# A nanobody against a bacterial ABM domain protein

The target is a bacterial protein containing an ABM domain. Its binding site is helical and mixes hydrophobic side chains with charged ones, many of them lysines. All structures and binding outcomes here are computed predictions, and none comes from an assay.

Target sequence: MYTFETQATIVKSKLKKGNEMYSIIWRYEVKKKNQVRFETEYGKKGTWAKLFRDSDKYLGSFLHKNKDTTDIYLLIDTWTDERSYEDFKHANREAYDILCYKFEKLYEAEEKIGLFNLVQ

Starting nanobody: EVQLVESGGGLVQPGGSLRLSCAASGFAFKYFAMAWFRQAPGKEREFVAESIIPQIINYGASVVGRFTMSRDDSKNTVYLQMNSLRAEDTAVYYCAAGDFGREDDVYDYWGQGTLVTVSS

This is the structural model for those sequences.
């Protein structure tokens, strides 16, 4: 079982001196009927995480459910740097696009909140 | 017309190996999860393995480490390499195809099955 503190420890153990730690934050609206499947596929043991783990630059996916508005999720995908993330998408474009196509049915809305670097 | 045709079943001694094949036609193969299930006499159908895309393969606990699934999207074919076979692996093995590719009720198409018998 992973806690927030355990996840932070895993991320720190993968970072090297000088790394930026790059995060992409997504917001999803997911109807109740799809939430179990959505959490499975977008969570740390899901299909997205399994795809990204082919890269040693992938640091993890951290899915959060809003406590008050329970149809709303935030997903934080974390990589060592932006270039590694973009290079991975380019090298795996077909697999990435197929998964997007397959899983877009699980949510009502997807919004990229933004791209973030760790402030050290 | 959707068709899934399994082959490669037979009689094998404990500790032996077999390779099953499933030829698929009638649908856009690369957009479907492909799976193997098995059913022993008098038991419920059991999940064996699934391939959501060629890079992402999930296994049932009873076969992990012994069975290897693969898919060749260019040939519309899935394979199951079964090693270290045990008497409890005796079953009819079924190929299945579905949109979301999980252990739940997402597999819409099923083959006729191929019998694997593991006996001295």
């Amino acid at each position: 079982m992973y806690t927030f503190e355990t996840q932070a420890t895993i991320v720190k153990s993968k970072l090297k001196k000088g790394n930026e730690m790059y995060s992409i934050i997504w917001r999803y609206e997911v109807k109740k009927k799809n939430q179990v499947r959505f959490e499975t596929e977008y969570g740390k043991k899901g299909t997205w995480a399994k795809l990204f783990r082919d890269s040693d630059k992938y640091l993890g996916s951290f899915l959060h459910k809003n406590k008050d508005t329970t149809d709303i999720y935030l997903l934080i995908d974390t990589w060592t740097d932006e270039r590694s993330y973009e290079d991975f998408k380019h090298a795996n474009r077909e697999a990435y696009d197929i998964l997007c196509y397959k899983f877009e049915k699980l949510y009502e809305a997807e919004e990229k909140i933004g791209l973030f670097n760790l402030v050290q | 017309e959707v068709q899934l045709v399994e082959s490669g079943g037979g009689l094998v001694q404990p500790g032996g190996s077999l390779r099953l094949s499933c030829a698929a036609s009638g649908f856009a193969f690369k957009y479907f999860a492909m799976a193997w299930f098995r059913q022993a006499p008098g038991k419920e159908r059991e999940f064996v393995a699934e391939s959501i895309i060629p890079q992402i393969i999930n296994y049932g606990a009873s076969v992990v480490g012994r069975f290897t699934m693969s898919r060749d999207d260019s040939k519309n074919t899935v394979y199951l390499q079964m090693n270290s076979l045990r008497a409890e692996d005796t079953a009819v093995y079924y190929c299945a195809a579905g949109d979301f590719g999980r252990e739940d009720d997402v597999y819409d198409y099923w083959g006729q099955g191929t019998l694997v018998t593991v006996s001295s």

Numbering runs sequentially along each chain, without an antibody scheme. Each step swaps nanobody residues in the template, meaning the best design so far, and is judged against it.

At the start, the binder's CDR1 forms a salt bridge from Lys30 to target Glu94 and rests Tyr31 against target Ile98 and Tyr101. CDR2 covers target Thr47, Lys50, Leu51, Ala95, Ile98 and Leu99, while CDR3 reaches target Arg37, Lys102 and Phe103.

## CDR2 beside target Leu51

Step 1. With isoleucine 56 to valine, predicted binding comes out stronger than for the starting design. The CDR2 valine meets target Thr47, Lys50 and Leu51 just as isoleucine did, and binder Gln55 now also touches target Leu51. The shorter branched side chain may let the loop settle more comfortably. This design becomes the template.

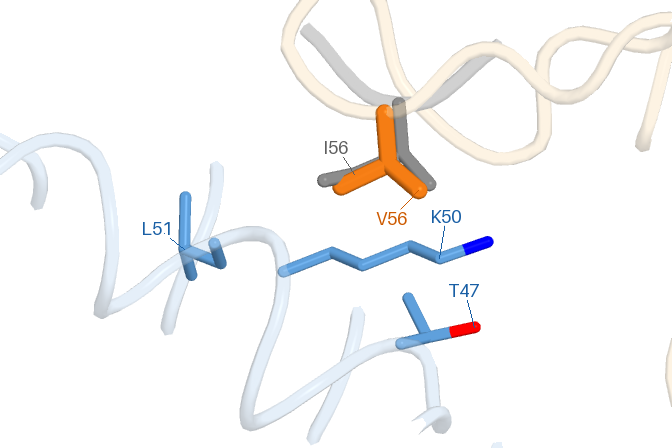
Isoleucine 56 to valine beside target Thr47, Lys50 and Leu51, with the old side chain gray, the new one orange and target residues blue. Only one of the repeated predictions is pictured each time, with dashes for its possible hydrogen bonds; only those that persist from model to model count as bonds in the text.

Step 2. Swapping valine 56 to asparagine makes predicted binding much weaker. Valine lay against target Thr47, Lys50 and Leu51, whereas the asparagine variant yields no reliable docked structure. A polar amide is probably a poor match for the methyl and methylene groups of that patch. Valine stays.

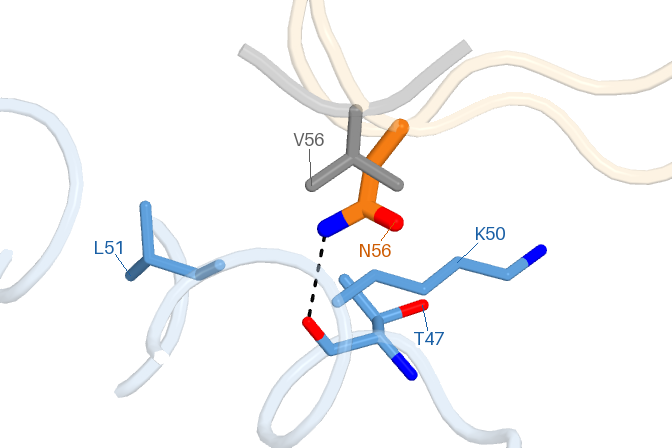
Valine 56 to asparagine, with target Thr47, Lys50 and Leu51.

## CDR3 near target Arg37

Step 3. When it comes to arginine 102 to tyrosine, modelled binding gets worse. The binder's arginine has a backbone hydrogen bond with target Arg37 in the template, but tyrosine finds no consistent partner. Binder Asp105 moves against target Arg37, and binder Lys30 leaves target Ile98. The lost hydrogen bond may contribute, and the swap is dropped.

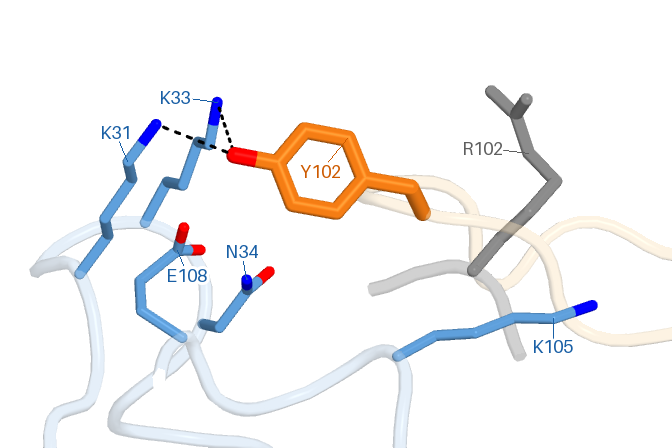
Arginine 102 to tyrosine, with the old binder overlaid on the new pose and target Lys31, Lys33, Asn34, Lys105 and Glu108 drawn.

## CDR2 against target Ile98 and Leu99

Step 4. Given isoleucine 53 to valine, the model expects improved binding. Isoleucine touched target Ile98 and Leu99, and valine keeps both while adding Ala95. Binder Gln55 gains a hydrogen bond to target Asn92, though binder Ile52 leaves target Thr47. A compact side chain seems to sit better on this hydrophobic surface. Valine 53 joins the template.

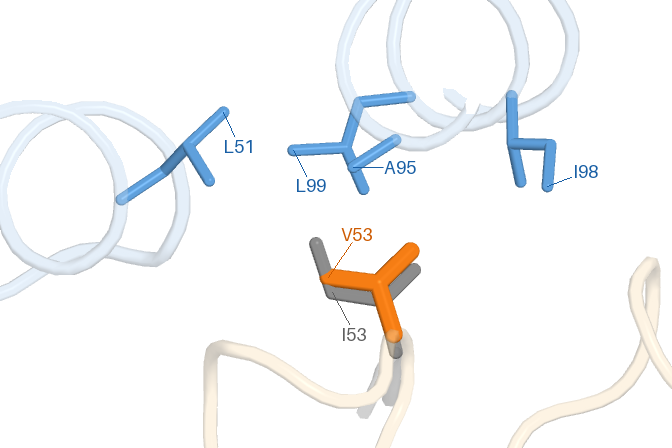
Isoleucine 53 to valine among target Leu51, Ala95, Ile98 and Leu99.

## CDR3 and its neighboring loops

Step 5. If isoleucine 57 to phenylalanine, aspartate 99 to serine and glycine 101 to arginine go in together, the target is predicted to find a much looser partner. The pose moves. Binder Phe57 gains a backbone hydrogen bond to target Lys50, but binder Ser99 lacks the aspartate's salt bridges to target Lys102 and Lys105, and binder Arg101 only grazes target Tyr101. Making the loop more positive beside lysines plausibly hurts, although no swap is isolated. None is kept.

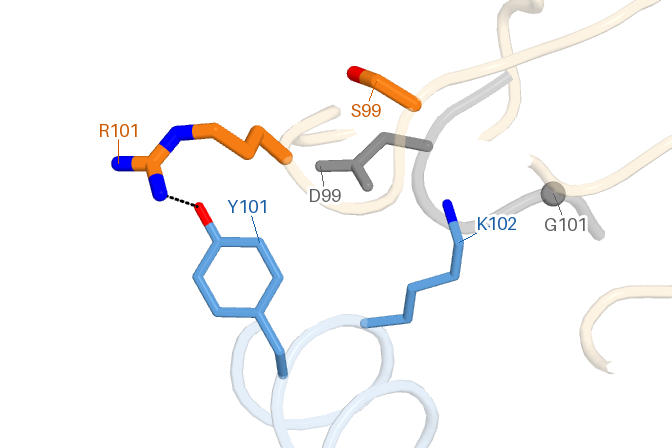
Glycine 101 to arginine and aspartate 99 to serine near target Tyr101 and Lys102, with the old binder overlaid on the new pose.

Step 6. With lysine 30 to leucine, phenylalanine 100 to glycine and glycine 101 to aspartate, computed binding comes out far weaker. Binder Leu30 touches target Glu94 but cannot form the lysine's salt bridge. Glycine at 100 gives up the ring's contacts with target Arg37, Phe103, Lys105 and Leu106, and binder Asp101 finds no stable partner. Any of these could matter, and the template stands.

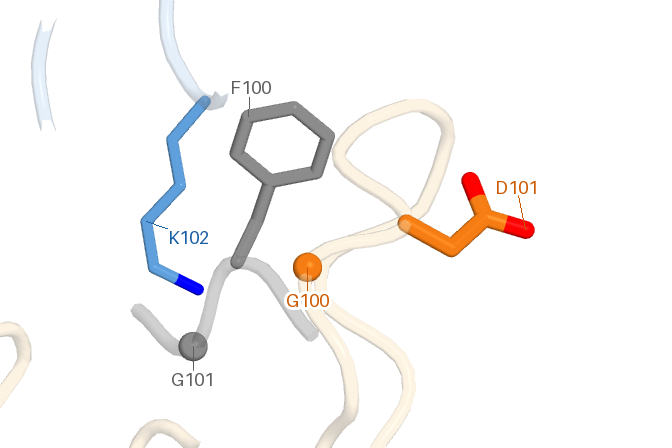
Phenylalanine 100 to glycine and glycine 101 to aspartate near target Lys102, with the old binder overlaid on the new pose.

## CDR2 along the target's hydrophobic face

Step 7. Changing isoleucine 52 to leucine makes predicted binding stronger. Both side chains lie against target Leu99, Lys102 and Phe103, so the contacts do not explain the gain. Leucine branches farther from the backbone and may fit this surface more closely. It enters the template.

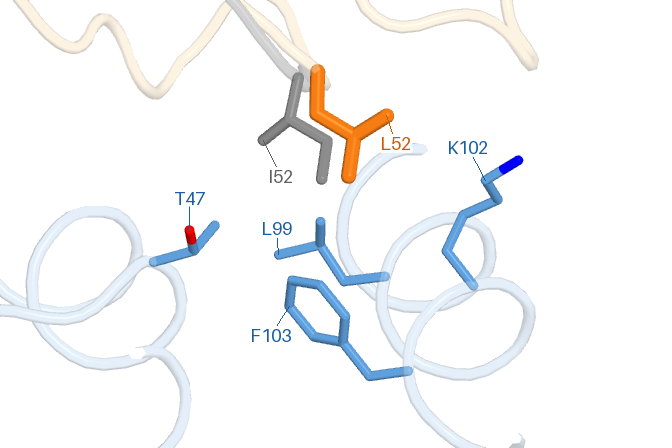
Isoleucine 52 to leucine, with target Thr47, Leu99, Lys102 and Phe103.

Step 8. As for valine 53 to leucine, modelled binding gets much worse. Leucine reaches the same target Ala95, Ile98 and Leu99, but the surroundings change. Binder Tyr31 loses its backbone hydrogen bond to target Lys102, Gln55 loses its bond to target Asn92, and binder Arg71 comes near the like charge of target Lys102. Since valine also outperforms isoleucine here, space appears limited. Valine stays.

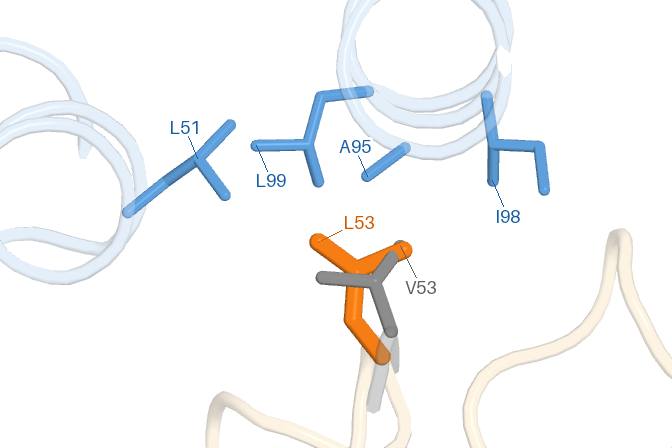
Valine 53 to leucine among target Leu51, Ala95, Ile98 and Leu99.

## CDR3 around target Lys102 and Lys105

Step 9. Given phenylalanine 100 to tyrosine, the model expects diminished binding. The binder's ring still meets target Arg37 and Lys105 and now hydrogen bonds to the backbone of target Lys102, but it leaves target Phe103 and Leu106. Binder Asp99 also loses its salt bridge to target Lys102. The hydroxyl may draw the ring away from its hydrophobic partners. Phenylalanine is retained.

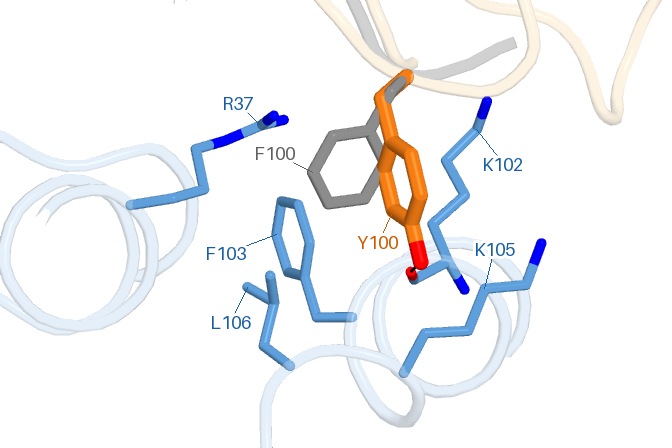
Phenylalanine 100 to tyrosine, with target Arg37, Lys102, Phe103, Lys105 and Leu106.

Step 10. If glycine 101 to aspartate goes in alone, the target is predicted to find a far looser partner. Glycine only brushed target Arg37. Aspartate lies against target Lys105, while binder Tyr31 and Asp99 both lose backbone hydrogen bonds to target Lys102. The loop may need glycine's flexibility, which would fit the poor showing of every design that replaces it. The swap is dropped.

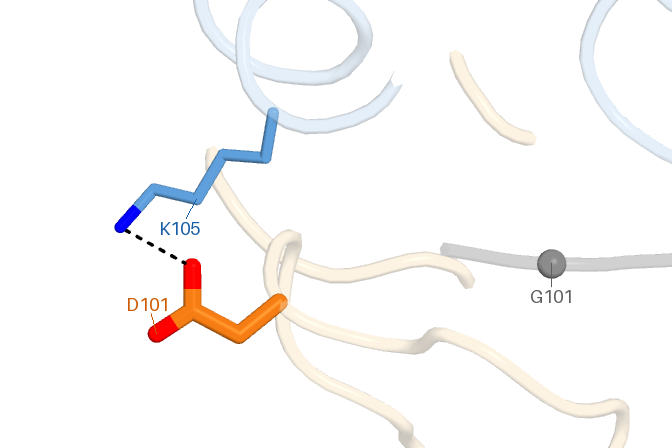
Glycine 101 to aspartate beside target Lys105, with the old binder overlaid on the new pose.

Step 11. With aspartate 104 to isoleucine, predicted binding comes out far weaker. Aspartate hardly met target Arg37, whereas isoleucine contacts target Arg37, Phe103 and Leu106. However, the binder repositions, and its Asp99 loses both the salt bridge and the backbone hydrogen bond to target Lys102. The new hydrophobic contact apparently costs more than it brings, so aspartate stays.

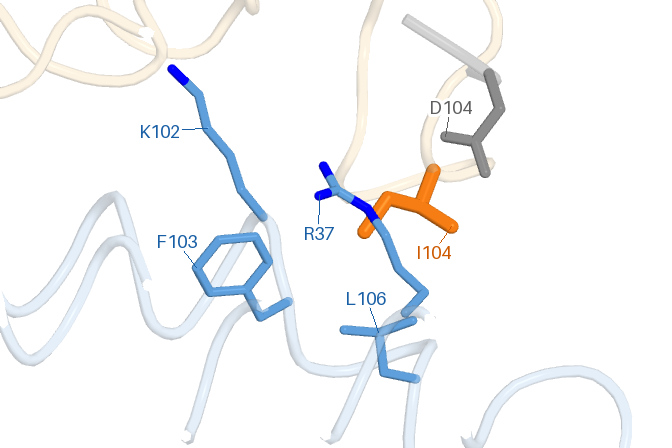
Aspartate 104 to isoleucine near target Arg37, Lys102, Phe103 and Leu106, with the old binder overlaid on the new pose.

Step 12. Swapping phenylalanine 100 to isoleucine makes little difference to predicted binding. In a shifted pose, isoleucine trades the ring's partners for target Ile98 and Lys102. Binder Asp105 gains a salt bridge to target Arg37, while binder Tyr31 and Asp99 lose backbone hydrogen bonds to target Lys102. Gains and losses seem to cancel, and the template keeps phenylalanine.

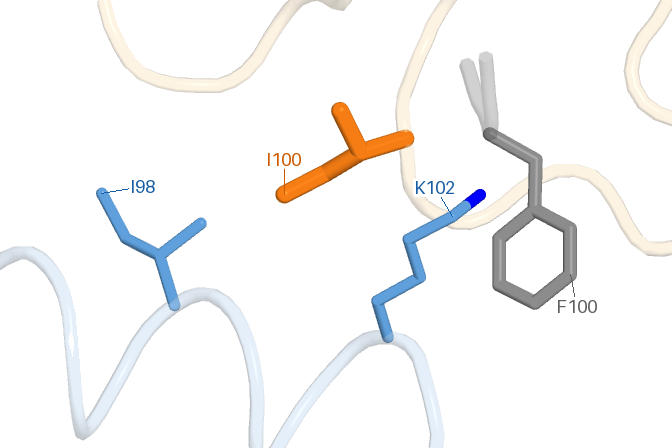
Phenylalanine 100 to isoleucine beside target Ile98 and Lys102, with the old binder overlaid on the new pose.

## CDR2 and CDR3 across the site

Step 13. When it comes to isoleucine 57 to valine, aspartate 99 to glutamate and glutamate 103 to isoleucine, modelled binding gets better. Binder Val57 forms a backbone hydrogen bond to target Lys50, which isoleucine only skimmed. Binder Glu99 lacks the aspartate's salt bridges, but keeps the backbone bond to target Lys102 and hydrogen bonds to target Tyr101.

Binder Ile103, replacing a glutamate with no lasting contact, nestles against target Lys102, Phe103, Lys105 and Leu106, and binder Phe100 moves from target Arg37 toward Tyr101. Covering that hydrophobic patch is a plausible source of the gain, but the swaps are not tested separately. All three enter the template.

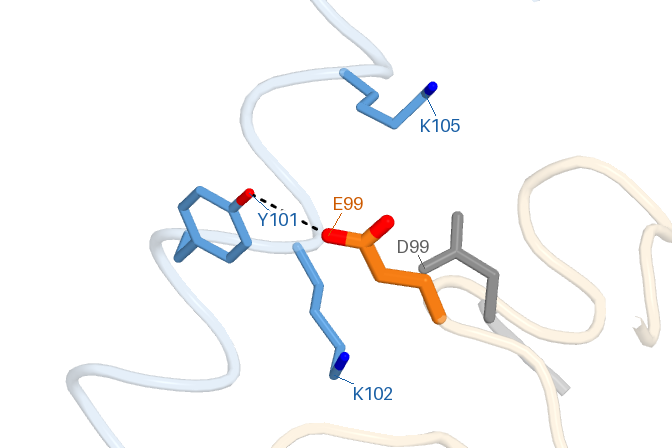
Aspartate 99 to glutamate, with target Tyr101, Lys102 and Lys105.

Step 14. Given asparagine 58 to lysine, phenylalanine 100 to leucine and arginine 102 to glycine, the model expects greatly diminished binding. Binder Lys58 gains a salt bridge to target Glu41 but loses the asparagine's hydrogen bond to target Lys50. Binder Leu100 leaves target Tyr101, Lys102 and Lys105 for Arg37 and Phe103, and binder Gly102 removes a like charge near target Arg37. The charge pairing looks better, yet the combination fares poorly, with no single cause identifiable. It is discarded.

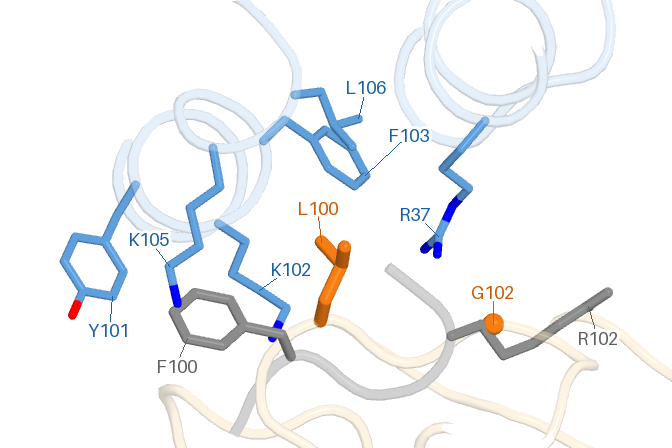
Phenylalanine 100 to leucine and arginine 102 to glycine, with target Arg37, Tyr101, Lys102, Phe103, Lys105 and Leu106.

Step 15. If glutamine 55 to valine is built in, the target is predicted to find a much looser partner. The binder's glutamine lies against target Leu51, which valine scarcely reaches. Length, and perhaps the polar tip, seems more useful here than hydrophobicity. Glutamine stays.

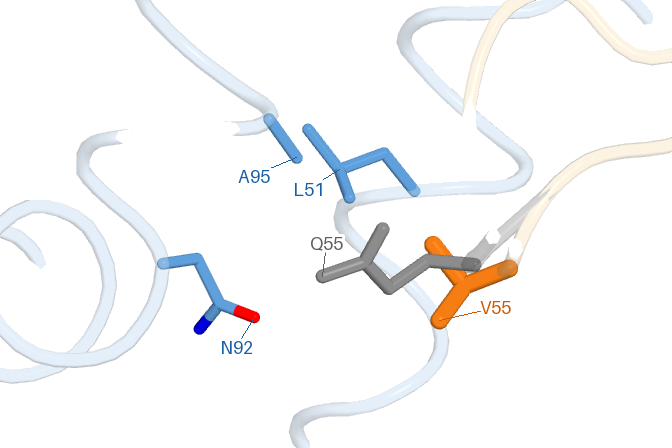
Glutamine 55 to valine, with target Leu51, Asn92 and Ala95.

Step 16. With arginine 102 to tyrosine in the current template, predicted binding comes out weaker. Tyrosine rests against target Arg37, replacing a close approach of like charges. That ought to help, so the contacts do not explain the result. The binder keeps its arginine.

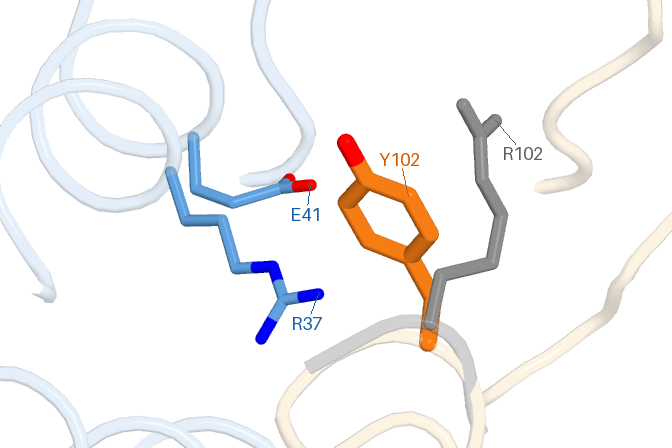
Arginine 102 to tyrosine near target Arg37 and Glu41.

## CDR1 and the adjoining surface

Step 17. Combining phenylalanine 32 to tryptophan, asparagine 58 to tyrosine and phenylalanine 100 to tryptophan makes predicted binding far weaker. Binder Trp32 loses the phenylalanine's faint contact with target Lys102. Binder Tyr58 hydrogen bonds to target Glu41 and Thr47, but binder Val57 loses its bond to target Lys50. Binder Trp100 keeps target Lys102 and Lys105, while both it and Glu99 leave target Tyr101. The added bulk may disturb the loops, though no one swap can be blamed. None is kept.

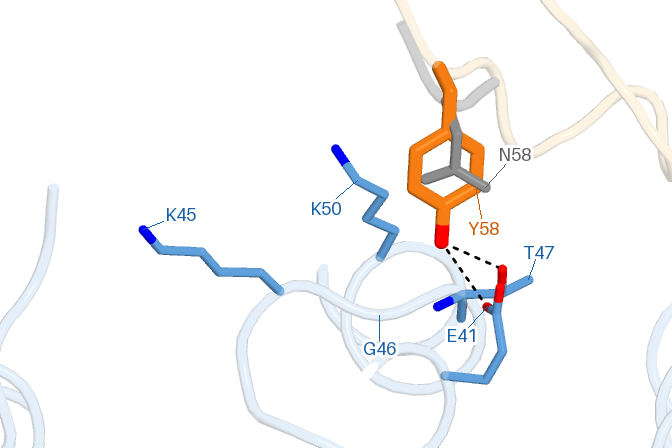
Asparagine 58 to tyrosine, with target Glu41, Lys45, Gly46, Thr47 and Lys50.

Step 18. As for tyrosine 31 to aspartate, modelled binding stays about where it was. Aspartate gives up the ring's contact with target Ile98 but preserves the backbone hydrogen bond to target Lys102. The ring therefore seems dispensable, or the negative charge compensates for it. The template keeps tyrosine.

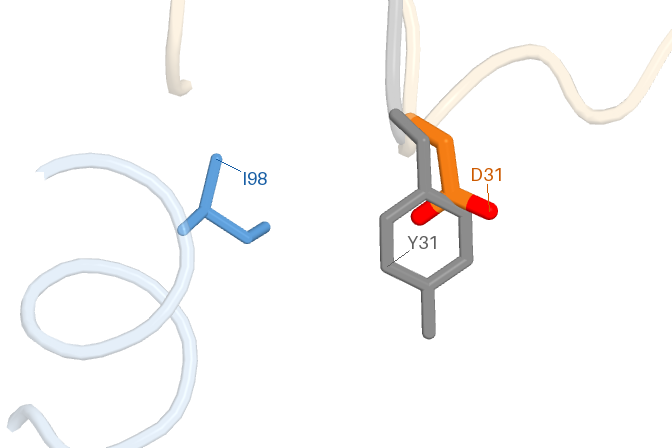
Tyrosine 31 to aspartate beside target Ile98.

## What the target wants from a binder

The best design is the template from step 13, carrying Leu52, Val53, Val56, Val57, Glu99 and Ile103. It is predicted to bind far better than the starting nanobody, with a confidently modelled interface.

Final nanobody: EVQLVESGGGLVQPGGSLRLSCAASGFAFKYFAMAWFRQAPGKEREFVAESLVPQVVNYGASVVGRFTMSRDDSKNTVYLQMNSLRAEDTAVYYCAAGEFGRIDDVYDYWGQGTLVTVSS

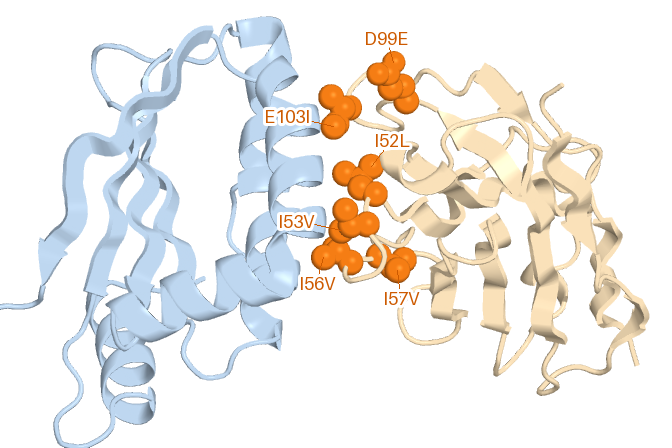
The whole final complex, with the target pale blue, the binder pale orange and side chains that differ from the start as orange spheres.

The predictions favor closely sized aliphatic residues in the binder's CDR2: leucine at 52 against target Leu99, Lys102 and Phe103, valine at 53 against target Ala95, Ile98 and Leu99, and valine at 56 against target Thr47, Lys50 and Leu51. Around them, binder Gln55 reaches target Leu51, and Val57 and Asn58 hydrogen bond to target Lys50. In CDR1, Lys30 pairs with target Glu94, while position 31 accepts tyrosine or aspartate.

In CDR3, the predictions favor Glu99 bonded to target Tyr101 and Lys102, with Ile103 covering target Phe103 and Leu106, although these are supported only as a set with Val57. Binder position 100 suits a nonpolar phenylalanine or isoleucine. Binder Gly101, Arg102 and Asp104 are best left alone despite their limited contacts.

The binder swaps to avoid are leucine at 53, valine at 55, asparagine at 56, tyrosine at 100 or 102, aspartate at 101 and isoleucine at 104. A new contact is no guarantee of better predicted binding, especially when it displaces the hydrogen bonds around target Lys102.